# Nanobody substitutions against a TY-Chap central domain-containing protein

The target is a TY-Chap central domain-containing protein from *Propionibacterium* sp.

Target sequence: MTEPQLNQDVVNKVQDMLLAIAQGVTLVQKGVFSVRNGSARAFVEVRTRDTFSWVRIAIPLLRGVPASPELADFVAHDDSYIFGHLYLDKWDDGTAVFFVHSLLADYLDEAELGHALGGMMGVADDLDDELKARFGGERFHEDD

Starting nanobody, numbered sequentially along the chain: EVQLVESGGGLVQAGGSLRLSCVASGIINFLNLQAWYRQPPGNERDWVATIFVWSKSYADSVKGRFTVSRDNAKNTLYLQMNSLEPEDTATYYCWDKNLDIWGQGTLVTVSS

Computed backbone of the complex, before any changes:
Amino acid sequence: MTEPQLNQDVVNKVQDMLLAIAQGVTLVQKGVFSVRNGSARAFVEVRTRDTFSWVRIAIPLLRGVPASPELADFVAHDDSYIFGHLYLDKWDDGTAVFFVHSLLADYLDEAELGHALGGMMGVADDLDDELKARFGGERFHEDD
Amino acid sequence: EVQLVESGGGLVQAGGSLRLSCVASGIINFLNLQAWYRQPPGNERDWVATIFVWSKSYADSVKGRFTVSRDNAKNTLYLQMNSLEPEDTATYYCWDKNLDIWGQGTLVTVSS
Repeated sequence: MTEPQLNQDVVNKVQDMLLAIAQGVTLVQKGVFSVRNGSARAFVEVRTRDTFSWVRIAIPLLRGVPASPELADFVAHDDSYIFGHLYLDKWDDGTAVFFVHSLLADYLDEAELGHALGGMMGVADDLDDELKARFGGERFHEDD
Repeated sequence: EVQLVESGGGLVQAGGSLRLSCVASGIINFLNLQAWYRQPPGNERDWVATIFVWSKSYADSVKGRFTVSRDNAKNTLYLQMNSLEPEDTATYYCWDKNLDIWGQGTLVTVSS
């Protein structure tokens, strides 16, 4: 079966919704948007598989965090968010910490995207400060 | 299927510069983590540099001398190598972590 590269109608819909709910929206690649609010930057990606599309929201928080049982335990028991959850990824220079969420795109509207993206970005600034203070690492630097 | 091909290696005198390229045969997701590694003769493959979106990191041995960058429009990853030393002699590989694919490598020889 032919796998669609991207559903352009969904990409256009998501772009229109992002522009309606946020001001710092940049198209960084076909189907991938960067949204900035203060120091927080979210990536909003449209993905398509077979019969549906979804939106992946990813906020990079920290990199170079020393691996520890305390960090893993914190993330495993952190159920503090209406939208999103922490995700740890092993990199060569230490653990990277992301804040991530997925939404079904086919029926997505501005209200749900706005609450999810806005809610996640609203906590991200404090979250990266708190995590860095507790576990170390460095924030992602923006380089346009 | 995406393939990675390194180029730009060669023989260079100590103190010289080279720029390596890693060209992908297809579109690479902007959010993929990509890295350079090197394998000195008779040694294991060592990490050199990583790029994720705008964020870059380097092994201590190359910090300040090497710069990783990416041209998304050309699906190309670069490694600018300055102030080369004989200890930099190695086969250099690019890697895409998300696809778990490696290039075939390009040899850099730094003579004293």

Every structure and binding effect described here is predicted by computation, not measured.

## Step 1: Leu33→Val

The binder's Leu33, in CDR1, rests against target Trp91. Shortening it to valine brings a predicted gain, and the variant becomes the working design. Val33 keeps the contact, while binder Tyr37 now packs against target Asp92 and binder Lys97 against Trp91. The smaller hydrophobic side chain may let these neighbours settle closer.

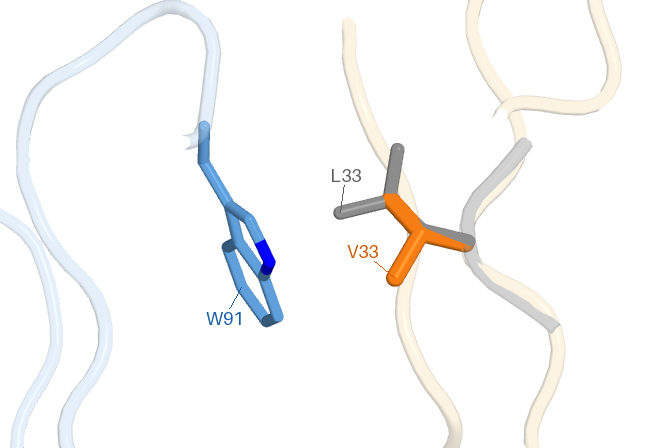
Leu33→Val beside target Trp91, with the old side chain in gray, the new one in orange and the target in blue. These views use one predicted model apiece and draw its polar contacts as dashes; the text follows the consensus of the predictions, so the two can differ.

## Step 2: Ser57→Glu

Ser57, in the binder's CDR2, only grazes target Arg63 and Asp93 in the working design. Glutamate is expected to reduce affinity sharply, so serine stays. The variant has no reliably modelled pose, but a longer, negative side chain could crowd the site or repel Asp93.

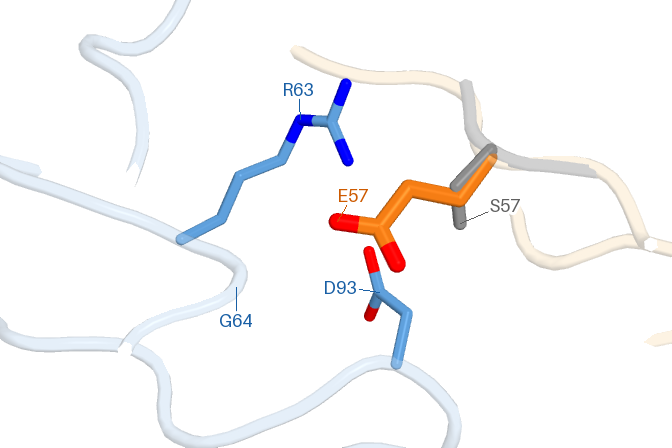
Ser57→Glu, laid onto the earlier pose, near target Arg63, Gly64 and Asp93.

## Step 3: Val33→Ala

This substitution trims the binder's Val33, which touches target Trp91, to a methyl group. The predicted loss is large, and valine is kept. No trustworthy pose emerges; alanine is probably too short to cover the indole ring that both leucine and valine reach.

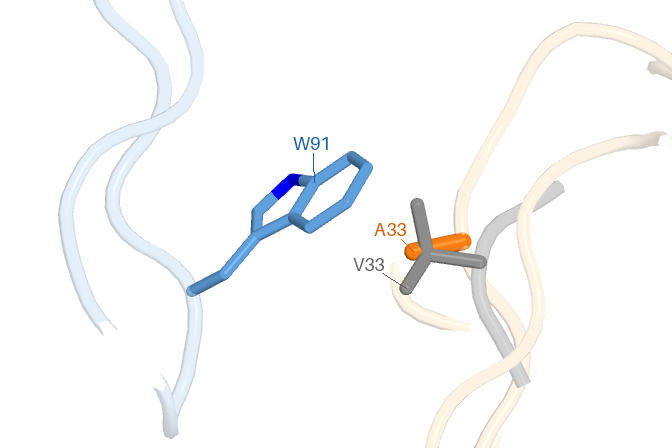
Val33→Ala next to target Trp91.

## Step 4: Trp54→Asp

The binder's Trp54, in CDR2, lies across target Arg41, Phe43, Phe140, His141 and Glu142, and hydrogen-bonds to the His141 backbone. Aspartate is predicted to improve binding and joins the working design. It trades those contacts for a salt bridge with Arg41, suggesting that a matched charge is worth more here than broad aromatic contact.

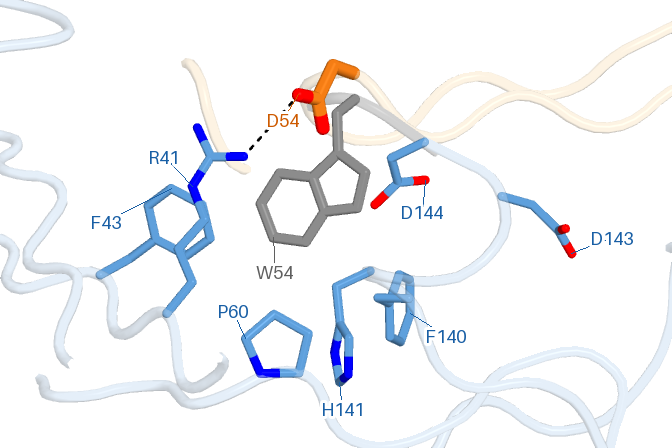
Trp54→Asp among target residues including Arg41, Phe43, Phe140 and His141.

## Step 5: Val33→Asn

Asparagine replaces the binder's Val33 against target Trp91. By the model, this variant is far less likely to bind, and it is dropped. Its pose is uncertain, but a polar amide would plausibly give up favorable contact with water and gain little from the ring in return.

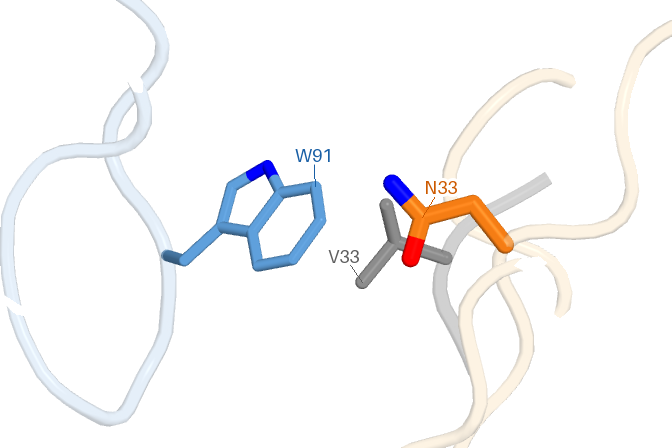
Val33→Asn alongside target Trp91.

## Step 6: Ile27→Leu

Ile27, in the binder's CDR1, brushes target Glu3 and Gln29. Its isomer leucine leaves predicted binding about the same, so isoleucine remains. Leu27 leans on target Pro4, a contact that appears to add little.

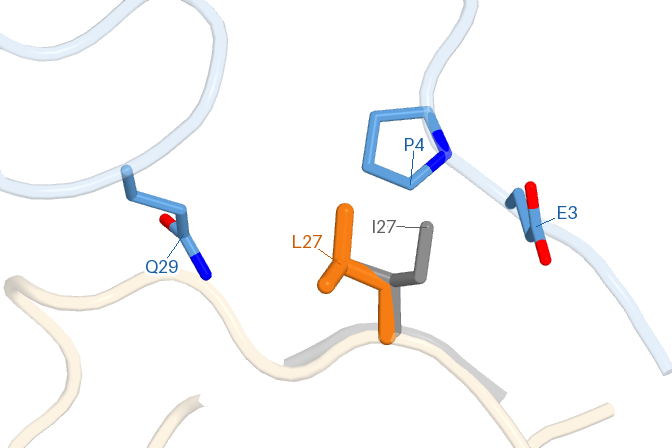
Ile27→Leu near target Glu3, Pro4 and Gln29.

## Step 7: Lys97→Tyr

The binder's Lys97, in CDR3, forms a salt bridge with target Asp89, hydrogen-bonds to the backbone of target Lys90 and lies against Trp91. Tyrosine is predicted to impair binding severely and is not adopted. It keeps the Lys90 and Trp91 contacts, and both touches and hydrogen-bonds to Asp89. The missing positive charge is the likely cause, since a neutral hydroxyl cannot form the ion pair.

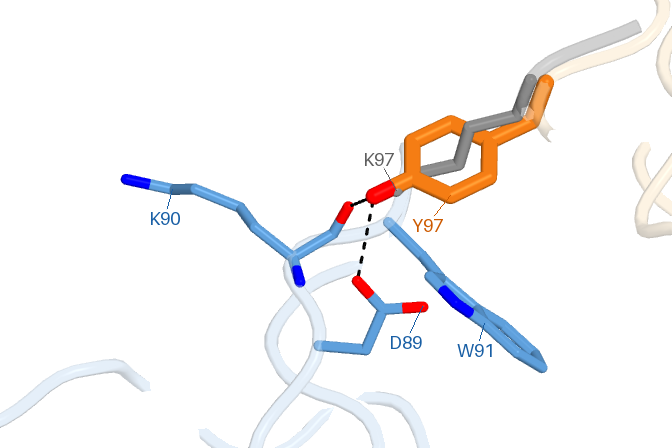
Lys97→Tyr with target Asp89, Lys90 and Trp91.

## Step 8: Leu31→Lys

Leu31, in the binder's CDR1, sits on the target's strand residues Val32, Phe43 and Glu45. Lysine gives a large predicted loss, so leucine stays. The model cannot place this variant with confidence. Although Glu45 offers an opposite charge, burying an ammonium group beside Val32 and Phe43 probably costs too much.

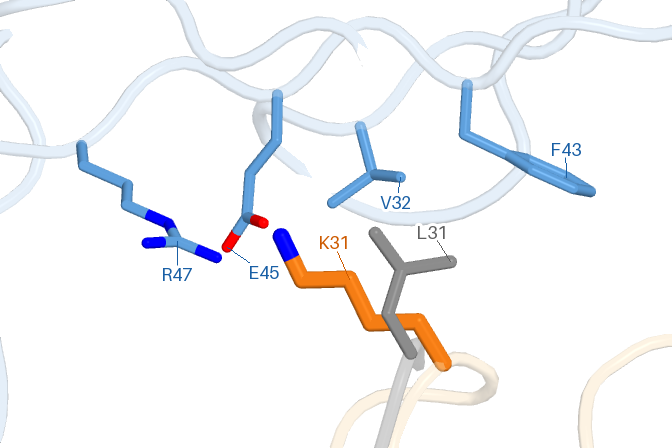
Leu31→Lys, laid onto the earlier pose, with target Val32, Phe43, Glu45 and Arg47.

## Step 9: Phe30→Val

The binder's Phe30, in CDR1, contacts target Val28 and Gln29, and its backbone hydrogen-bonds to Gln29. Valine is expected to enhance affinity and is carried forward. Val30 retains both interactions with Gln29 and touches target Val32 instead of Val28. A compact, branched side chain may fit this strand surface better than a ring.

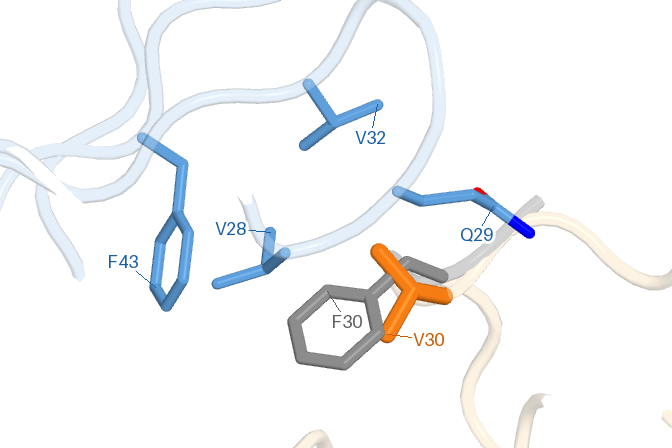
Phe30→Val beside target Val28, Gln29, Val32 and Phe43.

## Step 10: Asp54→Trp

In the working design, binder Asp54 pairs with target Arg41 and touches target Asp143. Restoring tryptophan produces a predicted loss, so aspartate is retained. The ring regains its broad contacts and its bond to the target's His141 backbone, and also reaches Asp144. As in step 4, these apparently do not make up for the salt bridge.

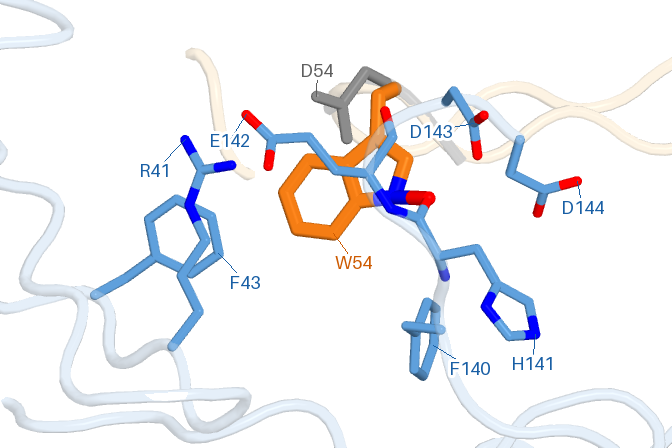
Asp54→Trp with target Arg41, Phe43 and the stretch from Phe140 to Asp144.

## Step 11: Asp54→Val

Valine takes the place of binder Asp54, the partner of target Arg41. Affinity is expected to fall steeply, and the working design is unchanged. Val54 touches only target Asp144. It offers neither aspartate's charge nor tryptophan's wide surface, which may explain why it trails both.

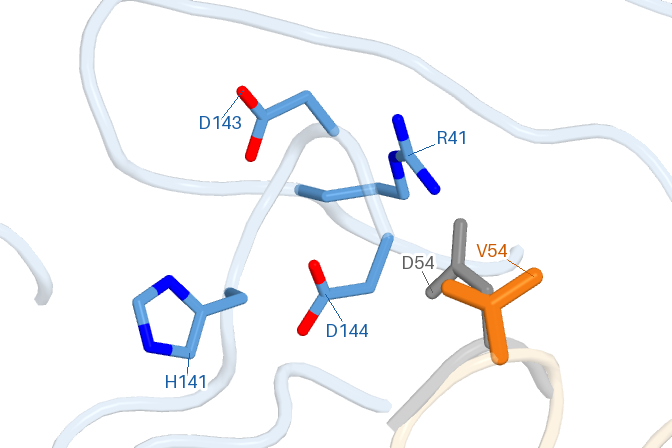
Asp54→Val near target Arg41, His141, Asp143 and Asp144.

## Step 12: Leu31→Val

The binder's Leu31 now rests on target Val32 and Phe43. With valine there, the design is less likely to bind, by the model, and leucine is kept. Val31 reaches only Phe43, while binder Val30 and Tyr37 lose their packing against target Val32 and Asp92, respectively. The position seems to need leucine's length as well as its hydrophobicity.

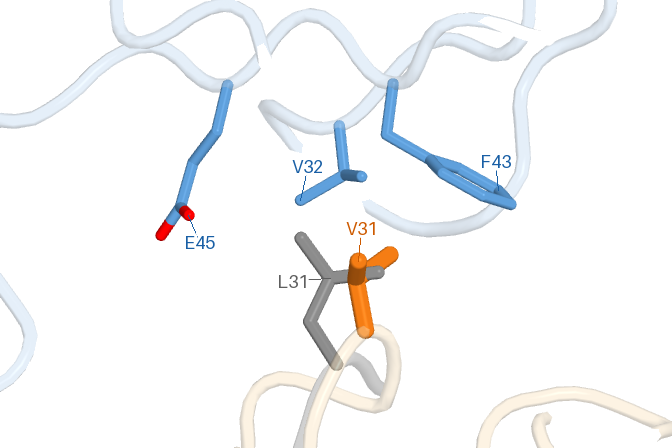
Leu31→Val beside target Val32, Phe43 and Glu45.

## Step 13: Asp54→Ile

Isoleucine replaces the binder's Asp54 next to target Arg41 and Asp143. The result is a large predicted loss, and the substitution is discarded. Ile54 meets target Glu142 and the pose shifts. Binder Tyr37 stops packing against target Asp92, and the backbone of binder Ser55 loses its hydrogen bond to target Arg63. The salt bridge may therefore help position the nanobody in a way an aliphatic side chain cannot.

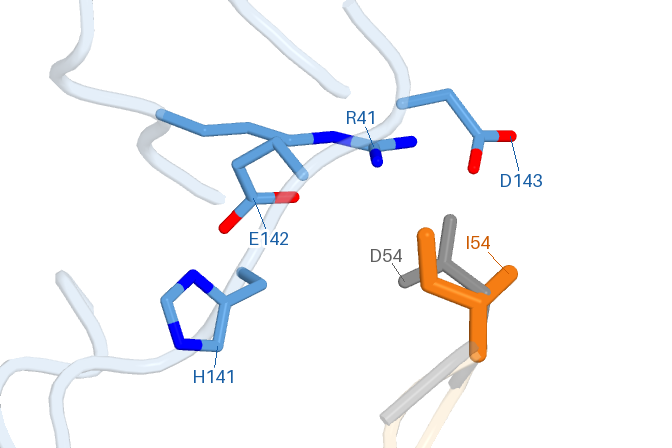
Asp54→Ile with target Arg41, His141, Glu142 and Asp143.

## Step 14: Lys56→Glu

Lys56, in the binder's CDR2, makes only glancing contact with target Arg63. Reversing its charge has essentially no predicted effect, and lysine stays. Glu56 is just as marginal a contact, suggesting that an opposite charge helps little unless it is placed to pair.

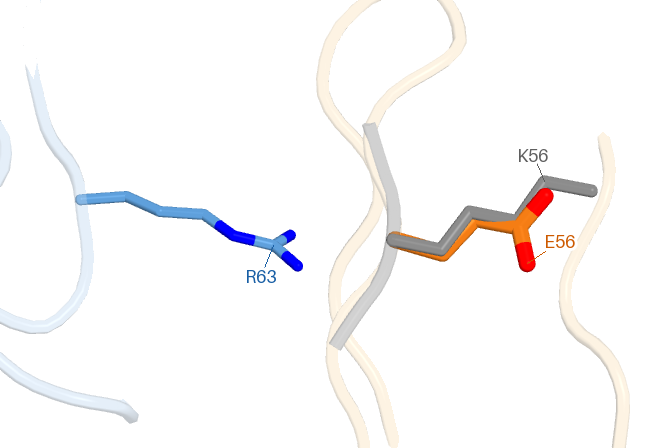
Lys56→Glu near target Arg63.

## Step 15: Ala35→His

The binder's Ala35, at the end of CDR1, scarcely reaches target Asp92. Histidine is predicted to impair binding, so alanine remains. His35 does hydrogen-bond to Asp92, and the contacts alone do not explain the loss. One possibility is crowding, since binder Tyr37 and Trp47 already engage that aspartate.

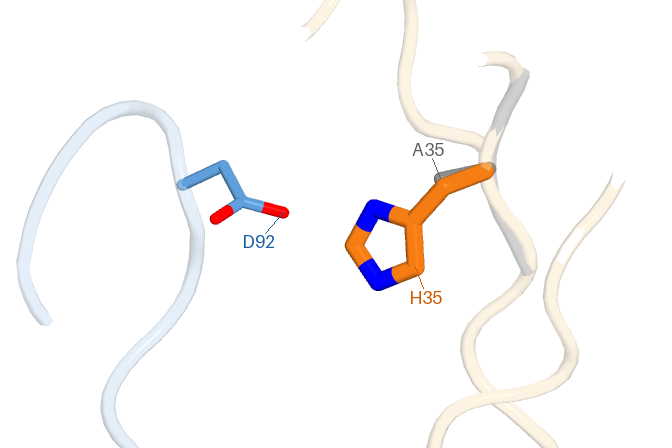
Ala35→His next to target Asp92.

## Step 16: Val30→His

Binder Val30 nestles against target Gln29 and Val32, with a backbone hydrogen bond to Gln29. Histidine is expected to reduce affinity greatly and is set aside. The backbone bond survives, but the packing disappears, and target Glu45 exchanges its hydrogen bond with binder Asn29 for one with the backbone of binder Leu31. A polar ring seems to suit this surface less than either valine or phenylalanine.

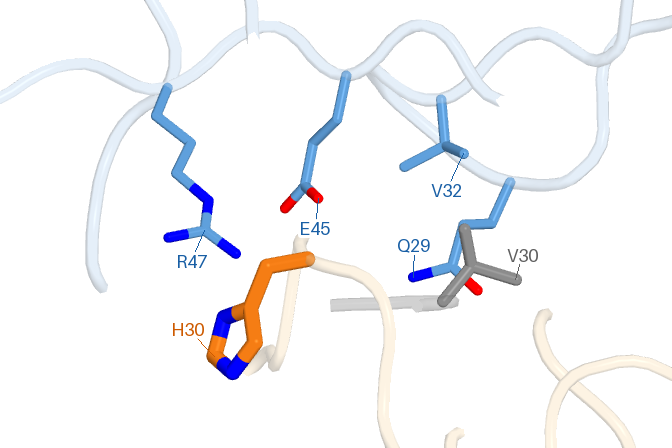
Val30→His, with the old binder laid onto the new pose, near target Gln29, Val32, Glu45 and Arg47.

## Step 17: Asn29→Ser

Asn29, in the binder's CDR1, hydrogen-bonds to target Glu45. Serine is about as likely to bind, by the model, and the working design keeps asparagine. Ser29 also bonds to Glu45, so either small donor appears adequate. Elsewhere, binder Val30 gains contact with target Val28, while the packing of binder Tyr37 on target Asp92 and the backbone bond from binder Ser55 to target Arg63 are lost.

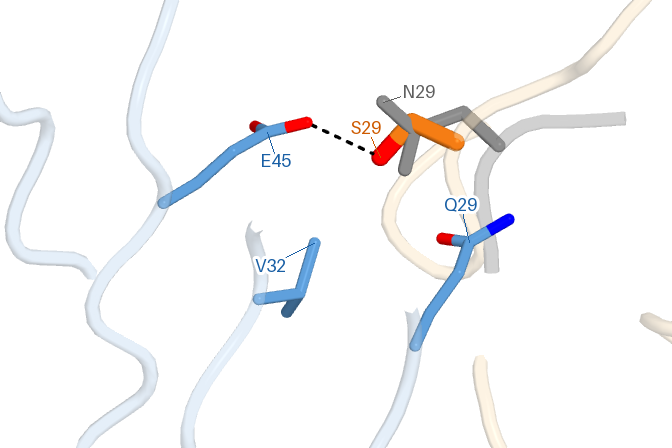
Asn29→Ser with target Gln29, Val32 and Glu45.

## Step 18: Phe52→Trp

The binder's Phe52, in CDR2, sits among target Pro60, Trp91, Phe98 and Phe140. Predicted affinity holds roughly level with tryptophan, so phenylalanine stays. Trp52 keeps these partners and adds target Phe43. The hydrophobic patch seems to accept a larger ring without rewarding it.

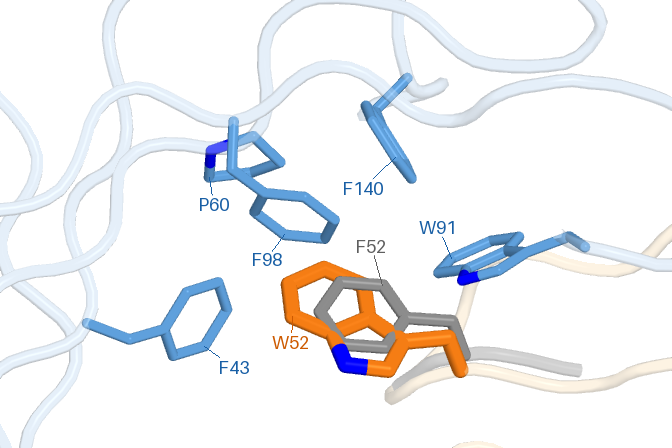
Phe52→Trp among target Phe43, Pro60, Trp91, Phe98 and Phe140.

## The final design: Phe30→Val, Leu33→Val and Trp54→Asp

The best design overall carries these three substitutions. It is predicted to bind far better than the start, although its modelled interface is only moderately confident.

Final sequence: EVQLVESGGGLVQAGGSLRLSCVASGIINVLNVQAWYRQPPGNERDWVATIFVDSKSYADSVKGRFTVSRDNAKNTLYLQMNSLEPEDTATYYCWDKNLDIWGQGTLVTVSS

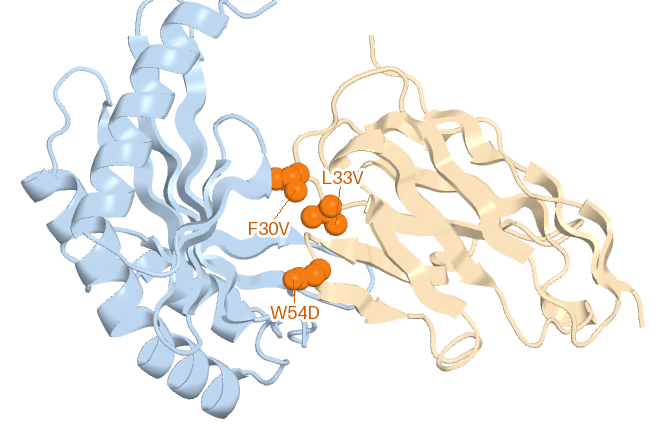
The final complex, with the target in pale blue, the binder in pale orange and the side chains that differ from the start as orange spheres.

## What this target wants from a binder

The predictions favor two charge pairs: binder Asp54 with target Arg41, and binder Lys97 with target Asp89. Every neutral replacement tried brings a predicted loss, even those that touch more of the target.

In CDR1, they favor aliphatic side chains of particular sizes: valine at 30 against target Gln29 and Val32, leucine at 31 across Val32 and Phe43, and valine at 33 on Trp91. Either phenylalanine or tryptophan at binder position 52 suits the aromatic patch, and either asparagine or serine at 29 serves target Glu45.

Small residues are preferred at binder positions 35 and 57, beside the target's acidic loop. In the final model, binder Ser57 hydrogen-bonds to target Arg63 and Asp93, while binder Tyr37 and Thr50, neither of which is varied, bond to target Asp92.

The predictions argue against polar or charged side chains at binder positions 30, 31 and 33, against shortening Leu31 or Val33, and against histidine at 35 or glutamate at 57. The substitutions tried at 27 and 56, which lie at the margin of the interface, make little predicted difference.